Student: The target is the ribosomal silencing factor RsfS from Alphaproteobacteria: MREYHQVILEIFVRKIFNLLKDAIINSLENDKALDVKVIDLRKKTFIADEMIIASGTSRRHIISMAEHIKENLHKRSVNVKIEGMKKSEWILIDCNNVIVNIFLPEIRSYYNLEKVWDFQIKDRIKNQENN

The starting binder is a nanobody: DVQLVESGGGSVQAGGSLRLSCAASGRPIGFYVMAWFRQAPGKEREFVVAIRPAFDDTSYADSVKGRFTISVDNAKDTVYLQMNSLKPEDTAVYYCAARLLFLRAFGEYQYWGLGTQVTVSS

A model of the two together, with the target as the first chain:
Amino acid sequence: MREYHQVILEIFVRKIFNLLKDAIINSLENDKALDVKVIDLRKKTFIADEMIIASGTSRRHIISMAEHIKENLHKRSVNVKIEGMKKSEWILIDCNNVIVNIFLPEIRSYYNLEKVWDFQIKDRIKNQENN
Amino acid sequence: DVQLVESGGGSVQAGGSLRLSCAASGRPIGFYVMAWFRQAPGKEREFVVAIRPAFDDTSYADSVKGRFTISVDNAKDTVYLQMNSLKPEDTAVYYCAARLLFLRAFGEYQYWGLGTQVTVSS
């Protein structure tokens, strides 16, 4: 049996987490991010629910996008950890259940993070083929 | 998904220098936190230094600060450990290790080299 205030709290927390991805995507779109891609990680790893990957046009641009995500999430009582600001080629933002990656385009092509998660699907196919 | 091969170990007199290399194959080293560990006979393996090649940031154990320098050549997927002012206490097998950058769990390295011996004589 659940108390009324426990149910209300669960709904409130769920709405905050369900909207977190949308707030991040909206912030990236407002900053004119390039090639925004969302990868569902829920069936691939327990590290996070989603990974967001985006590109910017310059080091200054990707720094600004990361700062705006931090500010926008802070307004929603979500504190984030940002890595890579100094080198400013790949900025990683740990937003709890969402991990955001903002790249310079040539750096994004070099790492090809999208391919990392497709590898798990290929491994399952190989295992079924008895190899 | 990365294989690690160390080289550059050997014997040197106290006060001398050695440079270790760790060649990685499989994936770009920027996917990982790269680290050196060492183990002296009869002792537990201990952390020496780590680098995140994607972010070019480092963390050193206090016992080696100022004497050891880690660096990376991303084009060759190779990590280097420059060891200067060596002491007999630095005698150990040195291991290159890697863990995925995204893995938040503290302390577990998933990939290990076979190690290279460093011997520092008085």

Where does it sit?

Tutor: Against target strands bearing Met51, Glu83, Trp90, Leu92 and Asp94, flanked by loops with Ile47 and Lys87 and a helical stretch from Tyr110 to Val116. Numbering is sequential along each chain, with no antibody scheme. All structures and outcomes here are computed, and none has been tested experimentally.

Student: What does the binder's Pro53 to Trp do, in CDR2?

Tutor: Computed binding goes down sharply. Pro53 makes a backbone hydrogen bond to the target's Lys87, while the variant has no reliable pose. In this sequence, trading a small, rigid ring for a bulky one may unsettle the loop.

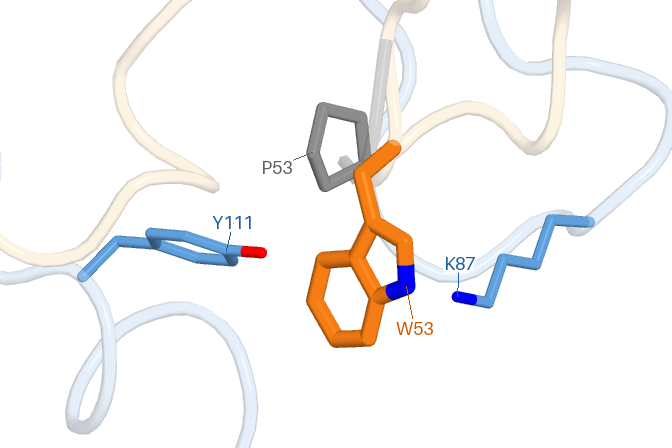
Pro53 to Trp near Lys87 and Tyr111, with the old side chain gray, the new one orange and target residues blue. Throughout, dashed lines are the polar contacts of just the one model drawn; some don't hold up in repeat predictions, and the text doesn't count them.

Student: And Arg104 to Ser, in CDR3?

Tutor: Predicted affinity is far lower. Arg104 forms a salt bridge with the target's Asp94 and hydrogen bonds to its backbone at Ile47 and Asn96. The variant cannot be placed with confidence, plausibly because serine lacks both the reach and the charge.

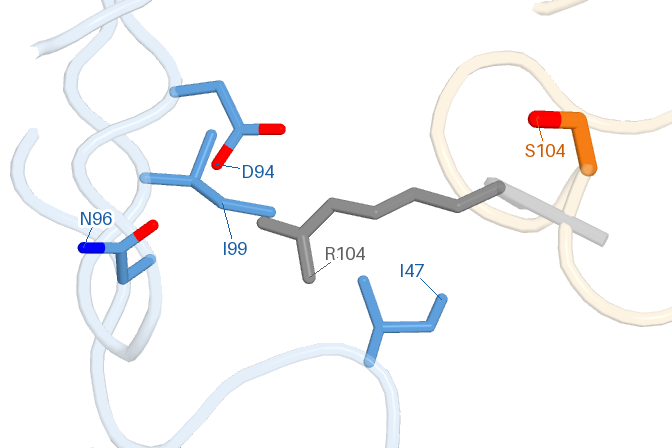
Arg104 to Ser, overlaid on the earlier pose, with the target's Ile47, Asp94 and Asn96.

Student: What about Pro28 to Phe, in CDR1?

Tutor: That is computed to be strongly unfavorable. Pro28 rests against the target's Tyr110 and Tyr111, and with phenylalanine the pose is uncertain. Proline's compact shape or its restraint on the backbone may be what suits this spot.

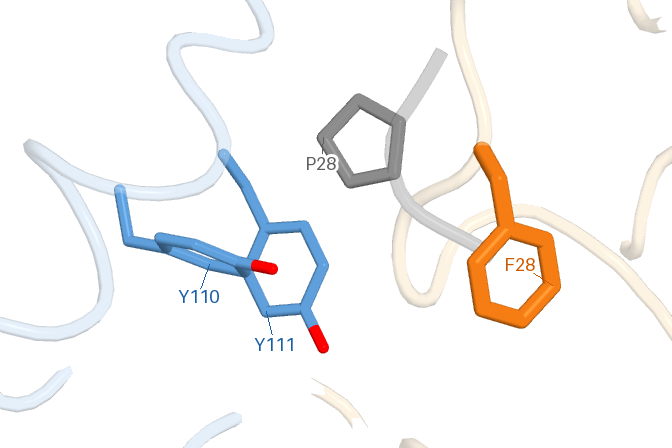
Pro28 to Phe, overlaid on the earlier pose, with the target's Tyr110 and Tyr111.

Student: How does Leu101 to Ile fare, in CDR3?

Tutor: Computed binding goes up, and this variant becomes the running best. Both side chains lie against the target's Trp90, but the neighboring binder residue, Phe102, now also reaches the target's Ile99. Isoleucine branches closer to the backbone, which may position the loop better.

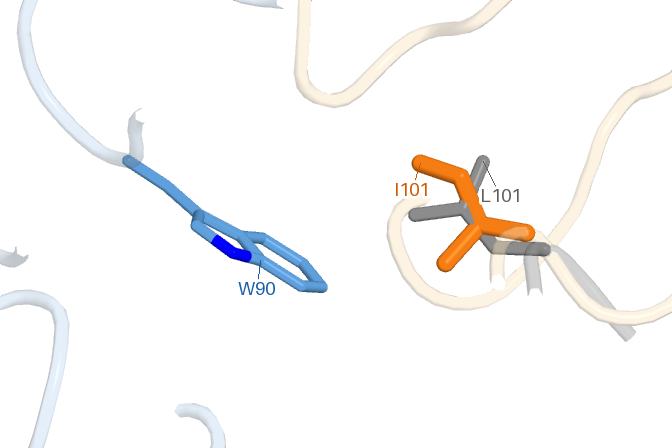
Leu101 to Ile beside the target's Trp90.

Student: What happens with Ala54 to Arg, in CDR2?

Tutor: Predicted affinity is much lower. Alanine's methyl group touches the target's Trp90, whereas the arginine variant finds no dependable pose. A long, charged side chain may be hard to fit against that ring.

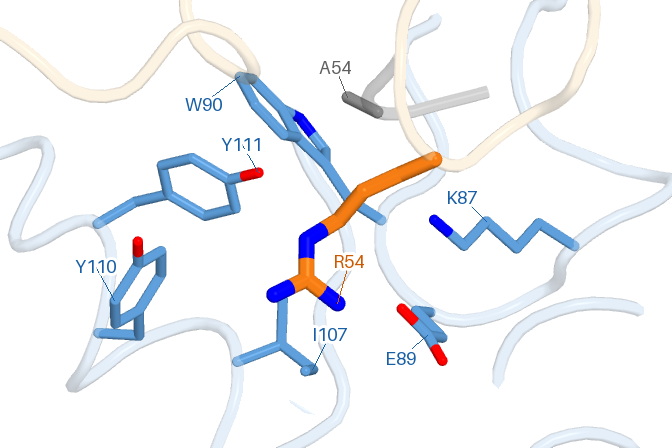
Ala54 to Arg, overlaid on the earlier pose, with target residues including Lys87, Glu89 and Trp90.

Student: And Arg104 to Thr?

Tutor: Computed binding goes down a long way. In the running best, Arg104 only grazes the target's Asp94 and Asn96, and threonine actually makes a hydrogen bond to Asp94, so the contacts don't explain the loss. Still, both serine and threonine remove a long, positive side chain near an acid, which suggests that length or charge matters.

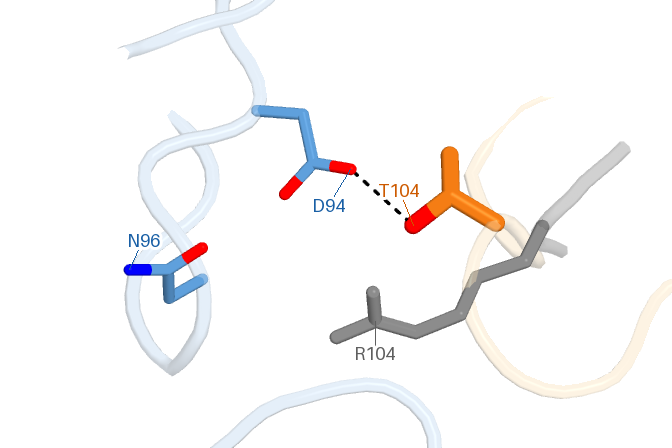
Arg104 to Thr with the target's Asp94 and Asn96.

Student: What does Gly30 to Asn do, in CDR1?

Tutor: It is computed to be very unfavorable. Gly30 hardly contacts the target's Trp90 and Tyr111, yet replacing it leaves the pose in doubt. The loop may need glycine's backbone freedom or the space it leaves.

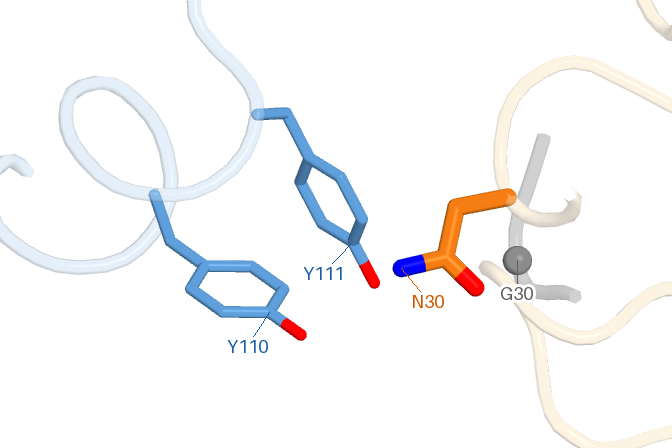
Gly30 to Asn near the target's Tyr110 and Tyr111.

Student: And next door, Phe31 to Leu?

Tutor: Predicted affinity is higher, so Leu31 joins Ile101 in the running best. Like phenylalanine, leucine nestles against the target's Tyr111 and Val116. The binder also gains contacts from Asp1 to the target's Phe119, from Pro28 to Tyr111 and from Leu100 to Val116. A smaller hydrophobic side chain may let the surrounding residues settle closer.

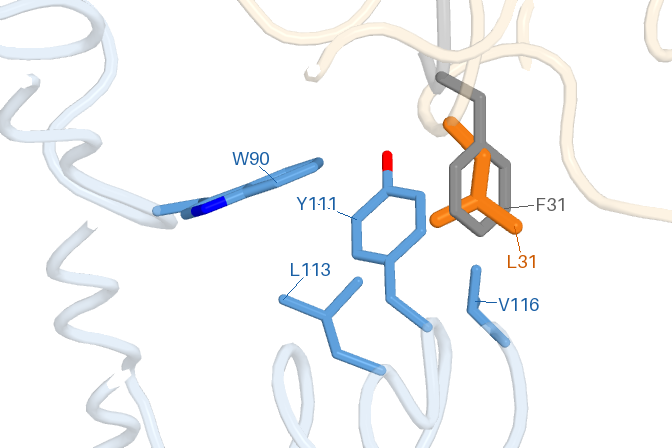
Phe31 to Leu among the target's Trp90, Tyr111, Leu113 and Val116.

Student: What if Ile101 goes back to Leu?

Tutor: Computed binding goes down, so isoleucine stays. Either residue touches the target's Trp90, but with leucine the binder's Phe102 loses the target's Ile47. Both comparisons suggest that this position acts through the seating of its neighbor.

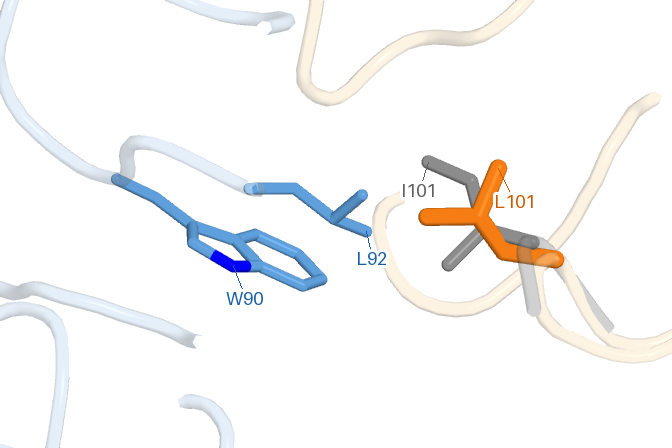
Ile101 to Leu with the target's Trp90 and Leu92.

Student: How about Ala54 to Lys?

Tutor: The substitution is computed to be unfavorable. Lysine keeps the contact with the target's Trp90 and adds a salt bridge to Glu89, while the binder's Phe106 picks up Ile47. However, the binder loses Pro53's hydrogen bond to Lys87, Phe55's contact with Trp90 and Asp1's with Phe119. As with arginine, a long side chain seems to disturb CDR2, and the new charge pair does not compensate.

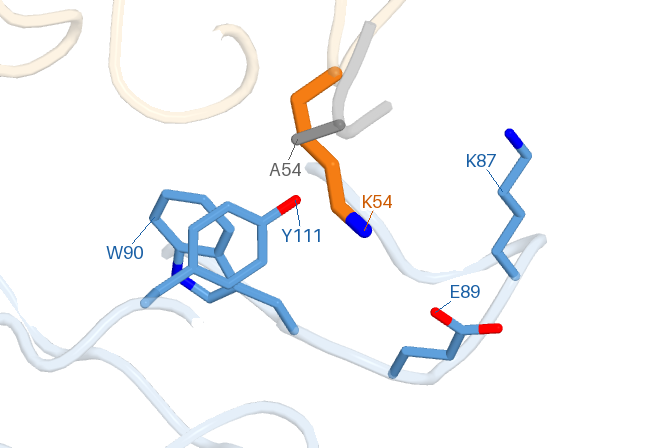
Ala54 to Lys with the target's Lys87, Glu89 and Trp90.

Student: What does Gly30 to Asn do now that Leu31 is present?

Tutor: Predicted affinity is again far lower. Where glycine makes only glancing contact, asparagine leans on the target's Tyr111 and forms a hydrogen bond with it, but the binder's Phe102 loses Ile47. A side chain here may shift the whole binder at a cost greater than the local gain.

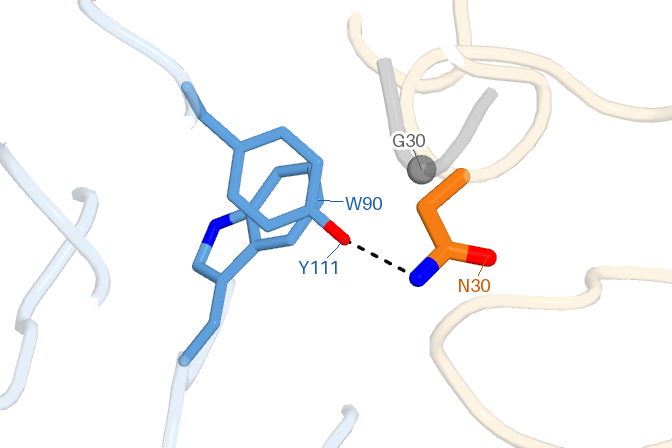
Gly30 to Asn with the target's Trp90 and Tyr111.

Student: And Arg52 to Lys, in CDR2?

Tutor: Computed binding goes up, and Lys52 is carried forward. Both residues lie against the target's Glu83 and form a salt bridge with it. Lysine also comes near the like-charged Lys81 of the target, and the binder's Asp1 and Pro53 lose their contacts with Phe119 and Lys87. The contacts leave the gain unexplained.

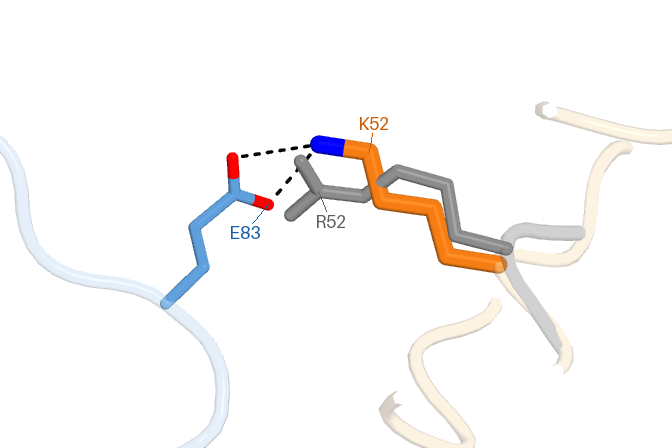
Arg52 to Lys beside the target's Glu83.

Student: What about Lys52 to Asn?

Tutor: Predicted affinity is lower. The salt bridge to the target's Glu83 disappears, and the short, neutral asparagine makes no lasting contact. Pairing with Glu83 apparently outweighs any repulsion from Lys81.

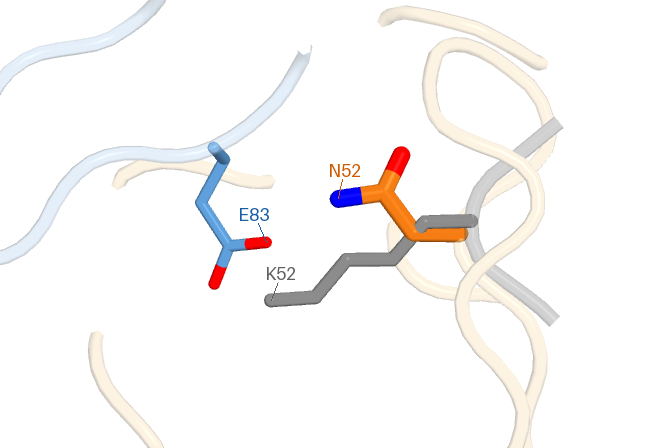
Lys52 to Asn beside the target's Glu83.

Student: What happens when Pro53 to Trp comes together with Leu100 to Asp and Gly107 to Ala, both in CDR3?

Tutor: The combination is computed to be favorable and becomes the running best. Pro53 only brushes the target's Lys87 by this stage, whereas Trp53 makes a backbone hydrogen bond to it. Binder positions 100 and 107 have no consistent target contact before or after. The binder's Leu31 trades the target's Val116 for Trp90, Asp56 meets Lys86, and framework Asn74 forms a hydrogen bond to Tyr110, while Phe102 loses Trp117.

No single substitution can take the credit. Since Trp53 alone is strongly unfavorable in the starting design, its effect seems to depend on the surrounding sequence.

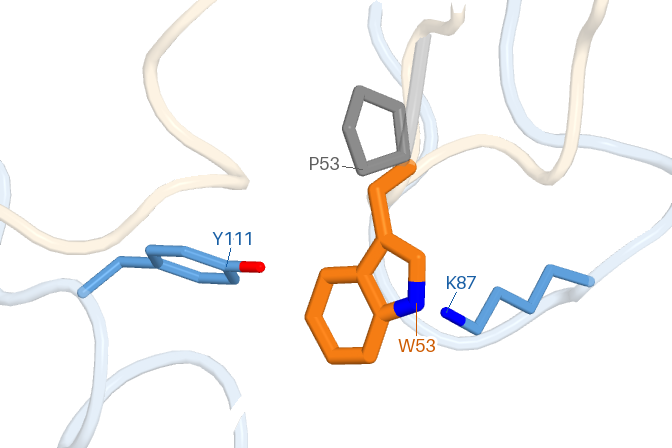
Pro53 to Trp with the target's Lys87 and Tyr111.

Student: And Leu31 to Val together with Asp57 to Gly and Phe102 to Gly?

Tutor: Computed binding goes down steeply. Phe102 fills a hydrophobic patch formed by the target's Ile47, Met51, Trp90, Leu92, Ile99 and Leu113, which glycine scarcely reaches. Val31 keeps the target's Tyr111 but loses Trp90, and Gly57 removes a negative charge near the target's Glu83 without making any stable contact. The binder's Asp56 swaps its packing on Lys86 for a salt bridge to Lys87, and Arg104 gains packing on Asn96. Losing the phenyl ring is the likeliest cause, though these substitutions are not separated.

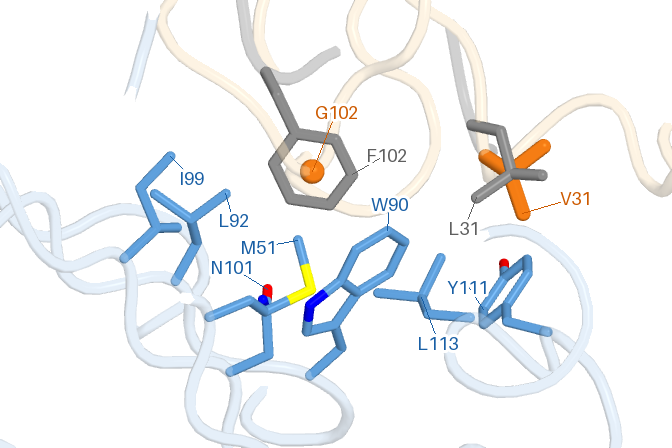
Phe102 to Gly and Leu31 to Val with target residues including Met51, Trp90, Leu92 and Tyr111.

Student: Which design comes out best overall?

Tutor: The one with Leu31, Lys52, Trp53, Asp100, Ile101 and Ala107. Its predicted affinity is far higher than the starting design's, and its interface is modelled with confidence.

Its sequence is: DVQLVESGGGSVQAGGSLRLSCAASGRPIGLYVMAWFRQAPGKEREFVVAIKWAFDDTSYADSVKGRFTISVDNAKDTVYLQMNSLKPEDTAVYYCAARDIFLRAFAEYQYWGLGTQVTVSS

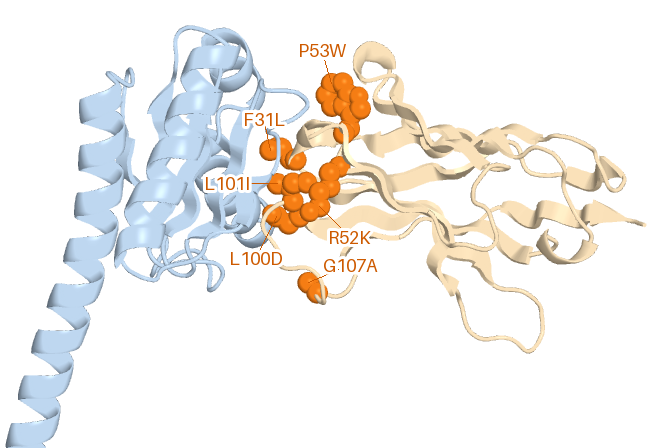
The final complex, with the target pale blue, the binder pale orange and side chains that differ from the start as orange spheres.

Student: So what does this target want from a binder?

Tutor: The predictions favor a hydrophobic center around the target's Trp90. On the binder, Phe102 supplies a large ring for the adjoining patch, with isoleucine preferred to leucine at 101, a small Ala54, and Phe55 against Trp90 and Leu92. The target's Tyr110 and Tyr111 suit Pro28, and leucine does better than phenylalanine at binder position 31. Around this center, the predictions favor long, positive side chains facing the target's acids: Lys52 for Glu83 and Arg104 for Asp94.

They argue against long, basic residues at binder position 54, short polar ones at 52 or 104, phenylalanine at 28, asparagine in place of Gly30 and probably any loss of the ring at 102. Trp53 has support only in combination with other substitutions. An added hydrogen bond or salt bridge is no guarantee of higher predicted affinity, especially when existing packing is lost.